Scientist: The target is a DsrE family protein from Candidatus Nanohaloarchaea.

Target sequence: MSNIIFYFRQVIYPMKTVFHLSTDSSDKVSEMLGNIKNLWDDDGVDMESTAAVLNADAVKIAEKESEASEFLEPMIEAGLDLKICSNSLSGIEADRDEMIEGIEVVSSGVGELNRLQEDGYNYIRI

Starting binder: SEEDEGLTPEEREIQKQLRKENKVVLRDLRIYLERLGAPFSQAFDVMLDAPNAFHAVAGSLAAQREVLDEWKGIAAGYKREAEA

Predicted structure:
């Protein structure tokens, strides 16, 4: 068997990951943020795309006034696809302009999670 | 956010103010670590310790003030280093 065939078999498919958070509990928020950073630091992983879907109370962490905004803003600049459930945003009565820039508002968080998994994302519930 | 039921109106206002100050500390850490050339990953590790410490003592507004004051000092230290 030629070295060419062995070389092609070592090609690693890029990975796609979606993190799902439904609470604004400080421990869970810190866990998600740390896990994203650790994933990006993992030299053994070829990450093509990283997304996070926030629903229920978790949407509050994407407010400009949130502590988490100081982590999320640079993460978005670094390539995080941050997605917010429209129904959950309405439930906390927050305006879009109170949210950090660069987010995507999706019609439903669970619907987006389903679409992403159909598109080959590995699902991580925090 | 954590449940705030049972706090007096004065205690709710103090907690709001402490959370706002904690966010300012995080912004200062981000700005001055970036000016010092810290890569995102290194800055992130330093920054995350501040809210972790703040929320670890969420049962005491006085303890949260003490943690906040400590981290204000740490942020001020990075500011001085960045401006030297």
């Amino acid at each position: 068997m030629s070295n060419i065939i062995f070389y092609f078999r070592q090609v690693i498919y890029p990975m796609k990951t979606v993190f799902h958070l439904s609470t604004d509990s400080s421990d869970k928020v810190s866990e998600m943020l740390g896990n994203i950073k650790n994933l990006w630091d993992d030299d053994g992983v070829d990450m093509e795309s990283t997304a996070a879907v926030l629903n229920a109370d978790a949407v509050k962490i994407a407010e400009k006034e949130s502590e988490a905004s100081e982590f999320l803003e640079p993460m978005i600049e670094a390539g995080l696809d941050l997605k917010i459930c429209s129904n959950s945003l309405s439930g906390i009565e927050a305006d879009r302009d109170e949210m950090i820039e660069g987010i995507e508002v999706v019609s439903s968080g669970v619907g987006e999670l389903n679409r992403l998994q159909e598109d080959g994302y590995n699902y991580i519930r925090i | 956010s954590e449940e705030d039921e049972g706090l007096t109106p004065e205690e709710r206002e103090i907690q709001k103010q402490l959370r706002k100050e904690n966010k300012v500390v995080l912004r200062d850490l981000r700005i001055y670590l970036e000016r010092l050339g810290a890569p995102f990953s290194q800055a992130f590790d330093v920054m995350l310790d501040a809210p972790n410490a703040f929320h670890a003592v969420a049962g005491s507004l006085a303890a949260q003030r003490e943690v906040l004051d400590e981290w204000k000092g740490i942020a001020a230290g990075y500011k001085r280093e960045a401006e030297a």

Colleague: Every structure and outcome here comes from computer prediction rather than measurement.

Scientist: The first trial is L48M. Leu48, on the binder's second helix, rests against the target's Ser30 and Phe71. Is predicted binding weaker or stronger?

Colleague: Much weaker, so the start remains the working design. Met48 finds no stable contact, the binder shifts, and its Lys23 and Leu26 stop packing against the target's Glu67. Why so mild a mutation moves it is unclear.

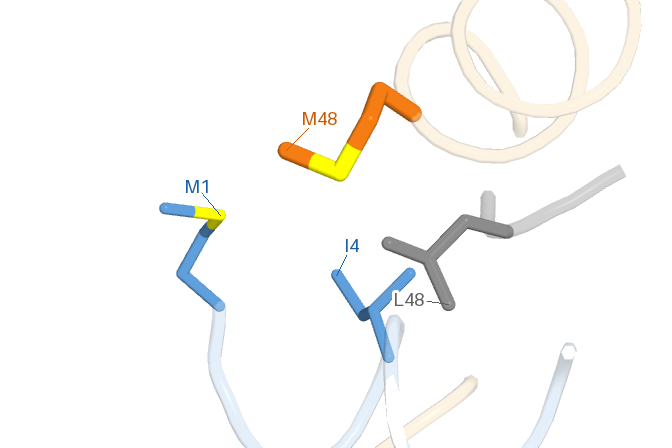
L48M near target Met1 and Ile4, with the old binder overlaid on the new pose, the old side chain gray, the new orange and target residues blue. Each close-up shows one of several predicted models, with close polar atoms joined by dashes; some don't hold up in repeat predictions, and the text doesn't count them.

Scientist: Asn52, on the same helix, hydrogen-bonds to the target's Ser30. Is N52Q predicted to strengthen or weaken binding?

Colleague: Neither, and it isn't kept. The longer glutamine loses that bond, while the binder gains a little packing elsewhere. The bond seems dispensable.

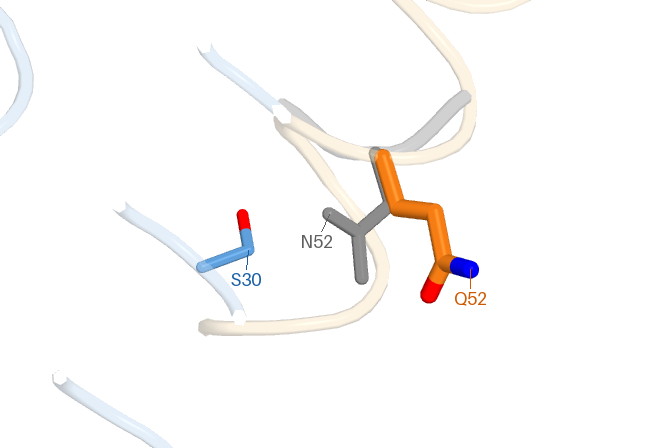
N52Q beside target Ser30.

Scientist: The binder's Met47 lies against the target's Glu70 and Phe71. After M47F, does the modelled binder attach better?

Colleague: No, far less well, and the model cannot place it reliably. A rigid ring may not fit where flexible methionine does.

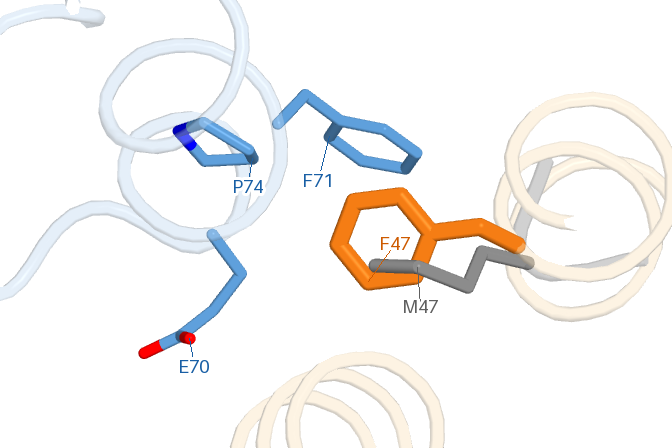
M47F with target Glu70, Phe71 and Pro74.

Scientist: Phe44, on the binder's second helix, touches the target's Leu33, Gly34, Lys37, Phe71 and Met75. Would F44A be expected to outcompete the working design?

Colleague: No, it would plausibly lose badly. No dependable binding arrangement emerges. Alanine probably leaves a hole where the ring spans two target helices.

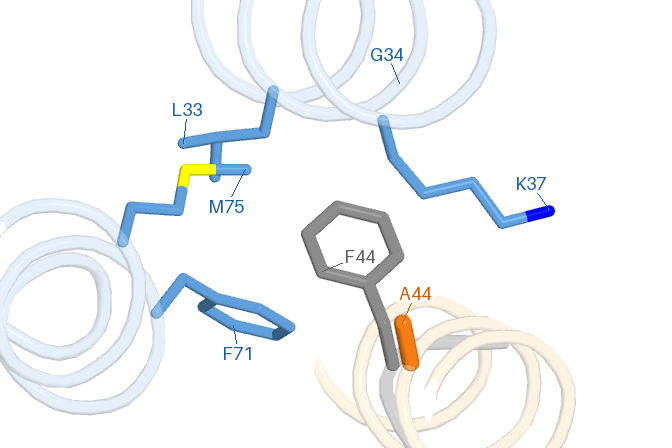
F44A overlaid on the earlier pose, with target Leu33, Gly34, Lys37, Phe71 and Met75.

Scientist: Arg30, on the binder's first helix, forms salt bridges with the target's Glu70 and Glu73 and touches Pro74. Is R30E predicted to be worse at binding?

Colleague: Yes, far worse, with its position on the target uncertain. A negative charge facing two glutamates is likely repelled.

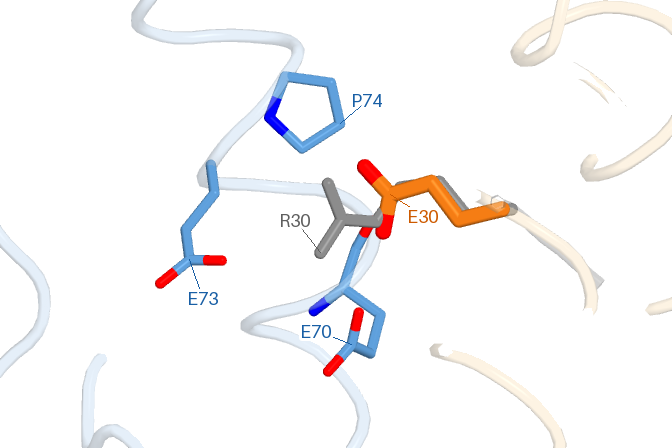
R30E overlaid on the earlier pose, with target Glu70, Glu73 and Pro74.

Scientist: The binder's Ser41 hydrogen-bonds to the target's Asp41. Weaker or stronger in the prediction with S41W?

Colleague: Stronger, and this becomes the working design. Trp41 lies against the target's Lys37, Trp40 and Met75, and the binder's Phe40 now reaches Phe71. Burying that broad ring probably outweighs losing both the hydrogen bond and the salt bridge from binder Asp45 to Lys37.

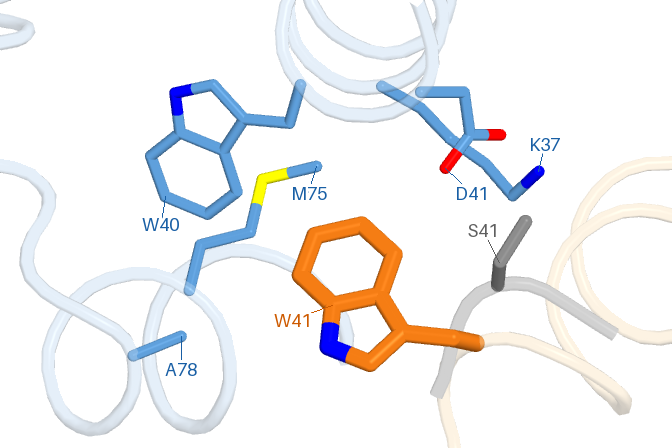
S41W with target Lys37, Trp40, Asp41, Met75 and Ala78.

Scientist: With Trp41 in place, Phe44 still touches the same target residues. Is F44A now predicted to strengthen or weaken binding?

Colleague: To weaken it, though less drastically than before. Ala44 only grazes the target's Lys37 and Phe71, and binder Asp45 regains its salt bridge. The neighbouring tryptophan may hold the binder in place without making up for the missing ring.

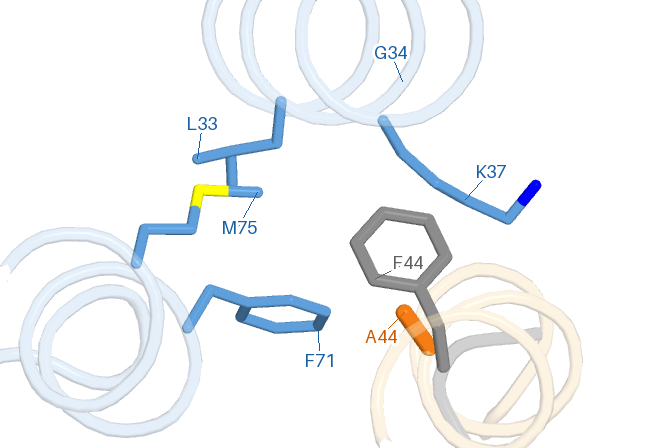
F44A with target Leu33, Gly34, Lys37, Phe71 and Met75.

Scientist: Phe40, on the binder's second helix, covers the target's Phe71, Pro74 and Met75. Does the modelled binder attach better after F40I?

Colleague: No, less well. Ile40 keeps only Pro74, and binder Phe44 slips off the target's Leu33 and Gly34. Isoleucine is hydrophobic too, but apparently lacks the ring's reach.

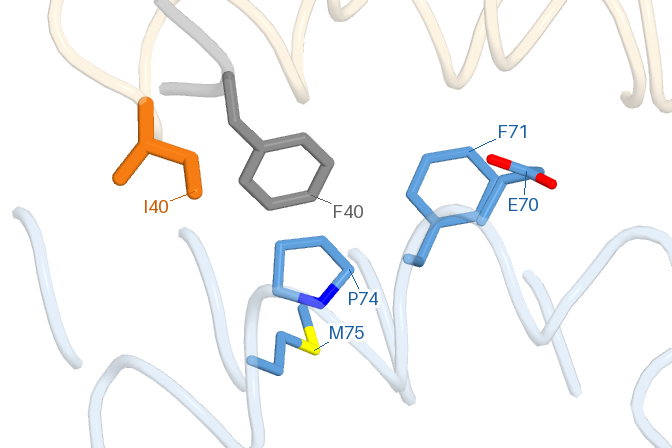
F40I with target Glu70, Phe71, Pro74 and Met75.

Scientist: F44E puts an acid where the binder's ring meets the target's Leu33, Gly34, Lys37, Phe71 and Met75. Would it be expected to outcompete the working design?

Colleague: No, it would plausibly lose by a wide margin. Glu44 touches only Lys37 and Phe71. Even with a lysine nearby, a charge in this largely nonpolar site is probably costly.

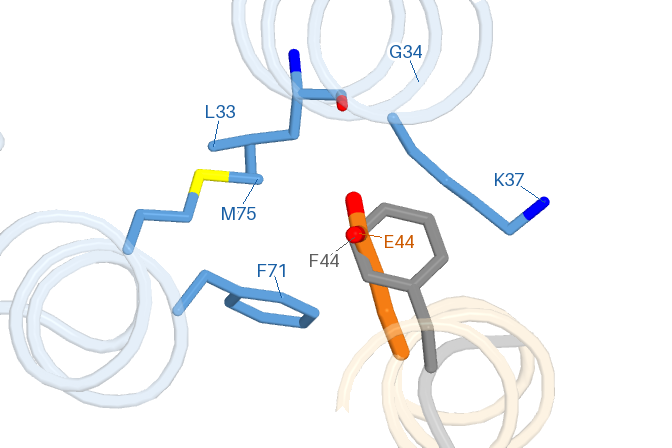
F44E with target Leu33, Gly34, Lys37, Phe71 and Met75.

Scientist: F40V shrinks the binder side chain lying on the target's Phe71, Pro74 and Met75. Is it predicted to bind worse?

Colleague: Yes, much worse. Val40 has no lasting contact, the binder moves, and its Trp41 leaves the target's Lys37 and Met75. Valine is shorter than isoleucine, which supports the idea that reach matters.

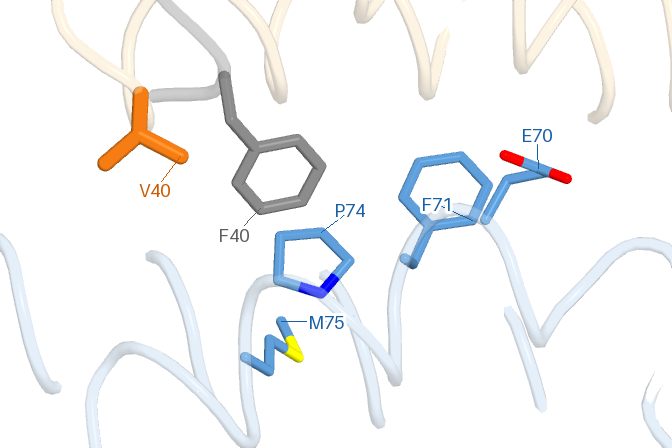
F40V with target Glu70, Phe71, Pro74 and Met75.

Scientist: F44H keeps a ring at the binder position spanning the target's Leu33, Gly34, Lys37, Phe71 and Met75. Is predicted binding weaker or stronger?

Colleague: Far weaker. His44 retains Leu33, Lys37 and Phe71 but misses Gly34 and Met75. Histidine is smaller and more polar, so the site seems to need hydrophobic bulk as well as a ring.

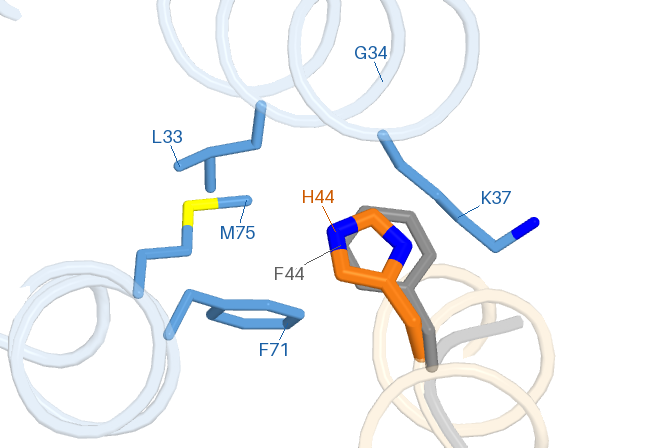
F44H with target Leu33, Gly34, Lys37, Phe71 and Met75.

Scientist: Leu26, on the binder's first helix, sits against the target's Glu67, Glu70 and Phe71. Is L26F predicted to strengthen or weaken binding?

Colleague: To weaken it greatly. Phe26 touches the same residues, although binder Trp41 loses the target's Met75. Crowding is possible, but the contacts don't explain so large a drop.

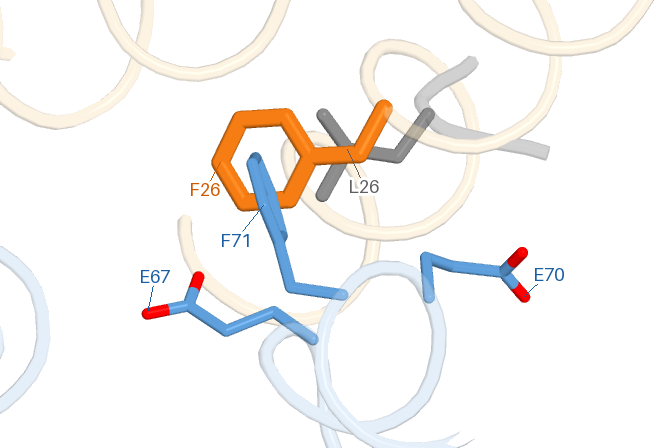
L26F with target Glu67, Glu70 and Phe71.

Scientist: F40Q swaps the binder's ring over the target's Phe71, Pro74 and Met75 for an amide. Does the modelled binder attach better?

Colleague: No, far less well, and no trustworthy placement is found. Glutamine has length, but its polar tip probably suits that greasy patch poorly.

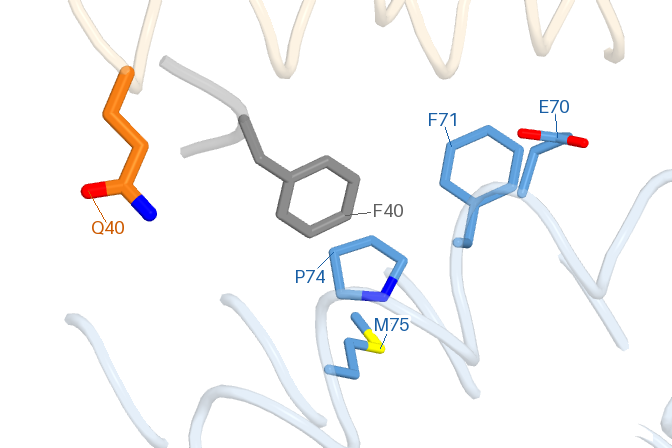
F40Q overlaid on the earlier pose, with target Glu70, Phe71, Pro74 and Met75.

Scientist: In the working design, Leu48 touches just the target's Phe71. Would L48K be expected to outcompete it?

Colleague: Plausibly not; they look evenly matched, so leucine stays. Lys48 lies along the target's Ser30 and Phe71 and hydrogen-bonds to the Ser30 backbone. Its hydrocarbon stem may stand in for leucine, which makes methionine's result in the starting design more puzzling.

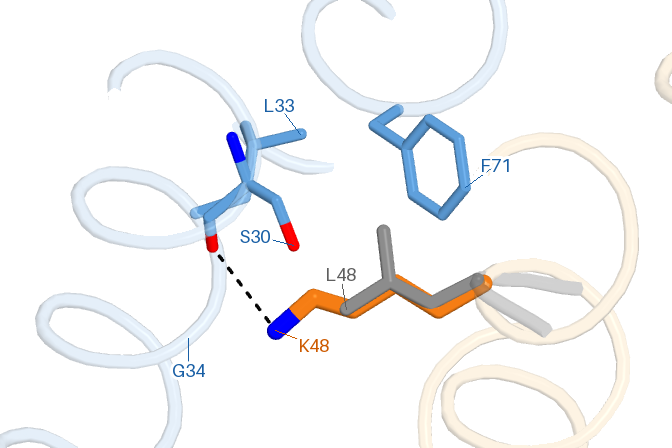
L48K with target Ser30, Leu33, Gly34 and Phe71.

Scientist: Pro51, in the binder's second helix, only brushes the target's Glu67 and Phe71. Is P51Y predicted to be worse at binding?

Colleague: No, it's better, and it joins S41W in the working design. Tyr51 packs against the target's Ser26, Ser30, Glu67 and Phe71. Binder Asp45 regains its salt bridge, though Phe40, Trp41 and Phe44 each give up a contact. The ring likely fills unused space, and removing proline may also steady the helix.

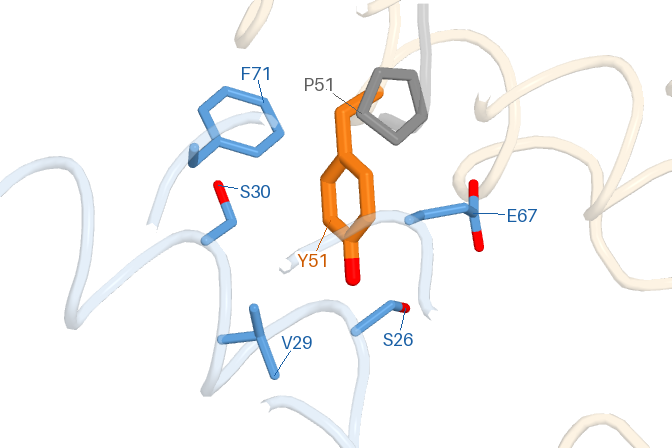
P51Y with target Ser26, Val29, Ser30, Glu67 and Phe71.

Scientist: Next to that tyrosine, Asn52 still hydrogen-bonds to the target's Ser30. Weaker or stronger in the prediction with N52Q now?

Colleague: Neither, so asparagine stays. Gln52 touches Ser30 without the bond, and binder Tyr51 loses its contact there. Again, the bond appears to matter little.

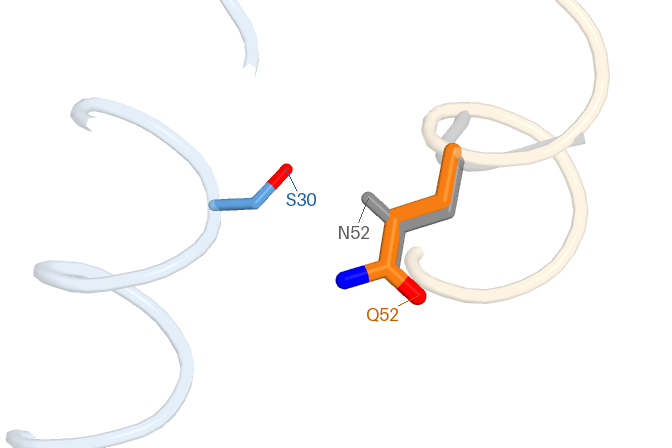
N52Q beside target Ser30.

Scientist: Gly73, on the binder's third helix, has no regular contact with the target. Is G73A predicted to strengthen or weaken binding?

Colleague: Neither, and it isn't adopted. Alanine generally favors helices, but Ala73 doesn't engage the target either, which probably explains the lack of change.

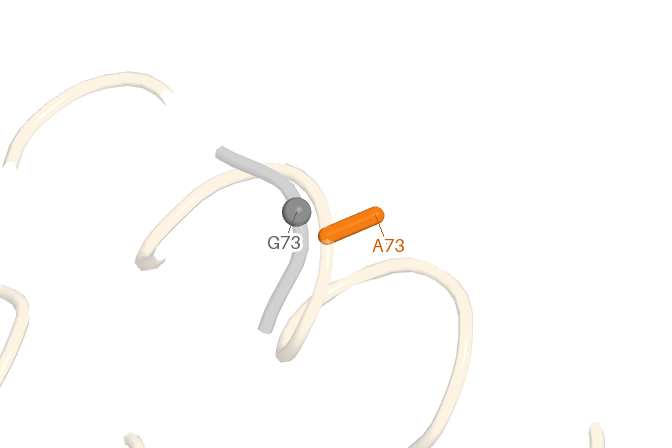
G73A, with no target residue close enough to draw.

Scientist: The binder's Leu48 now touches the target's Ser30, Leu33 and Phe71. After L48V, does the modelled binder attach better?

Colleague: No, about as before, so leucine remains. Val48 keeps only Phe71, suggesting that the other contacts add little here.

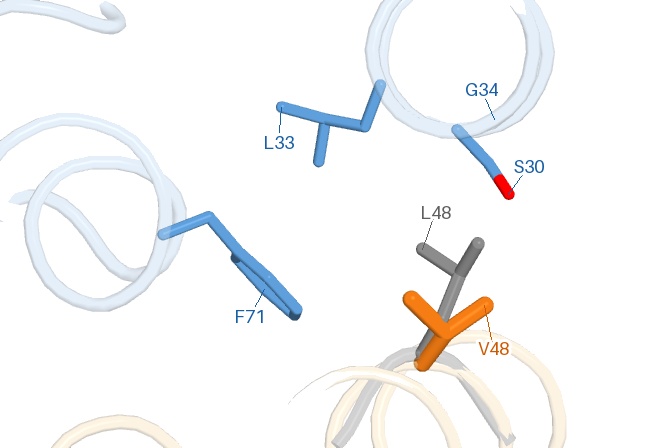
L48V with target Ser30, Leu33, Gly34 and Phe71.

Scientist: The binder's Arg30 forms a salt bridge with the target's Glu70 and touches Pro74. Would R30Q be expected to outcompete the working design?

Colleague: Plausibly not; they look level, and arginine stays. Gln30 just skims both residues. The salt bridge seems expendable in this design, so glutamate's earlier effect more likely reflects repulsion than a lost bond.

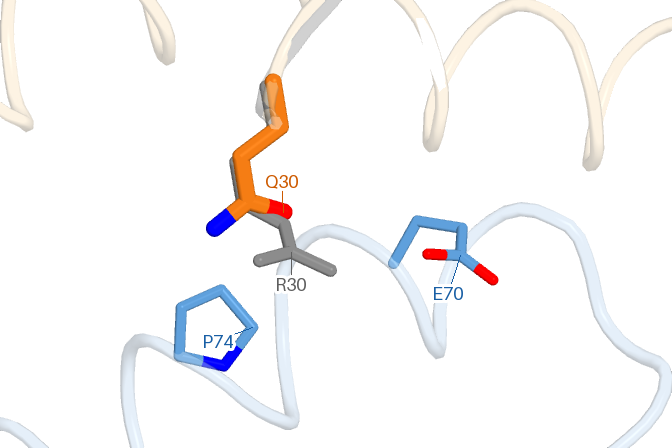
R30Q with target Glu70 and Pro74.

Scientist: Which design is best overall?

Colleague: The one carrying S41W and P51Y. It is predicted to bind far better than the start, with a confidently modelled interface.

Final binder: SEEDEGLTPEEREIQKQLRKENKVVLRDLRIYLERLGAPFWQAFDVMLDAYNAFHAVAGSLAAQREVLDEWKGIAAGYKREAEA

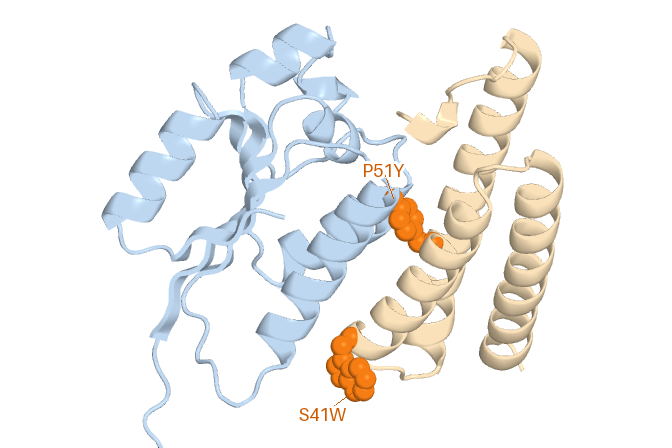
The final complex, with the target pale blue, the binder pale orange and side chains that differ from the start as orange spheres.

Scientist: What does this target want from a binder?

Colleague: The predictions favor large rings along the binder's second helix, covering the target's Leu33, Lys37, Phe71, Pro74 and Met75. Phenylalanine does best at binder positions 40 and 44, where every smaller or more polar replacement tried loses ground. Tryptophan at 41, against the target's Lys37, and tyrosine at 51, reaching Ser26, Ser30, Glu67 and Phe71, extend that surface.

Rings don't suit every position: binder Leu26 and Met47, both against the target's Glu70 and Phe71, are favored over phenylalanine. The binder's first helix faces acidic residues, with Lys23, Arg27 and Arg30 pairing with Glu70. Of those, only position 30 is tested, and the predictions accept arginine or glutamine but disfavor glutamate. Position 52 takes either amide, and 48 tolerates lysine or valine in the later designs, though methionine fares badly in the starting one.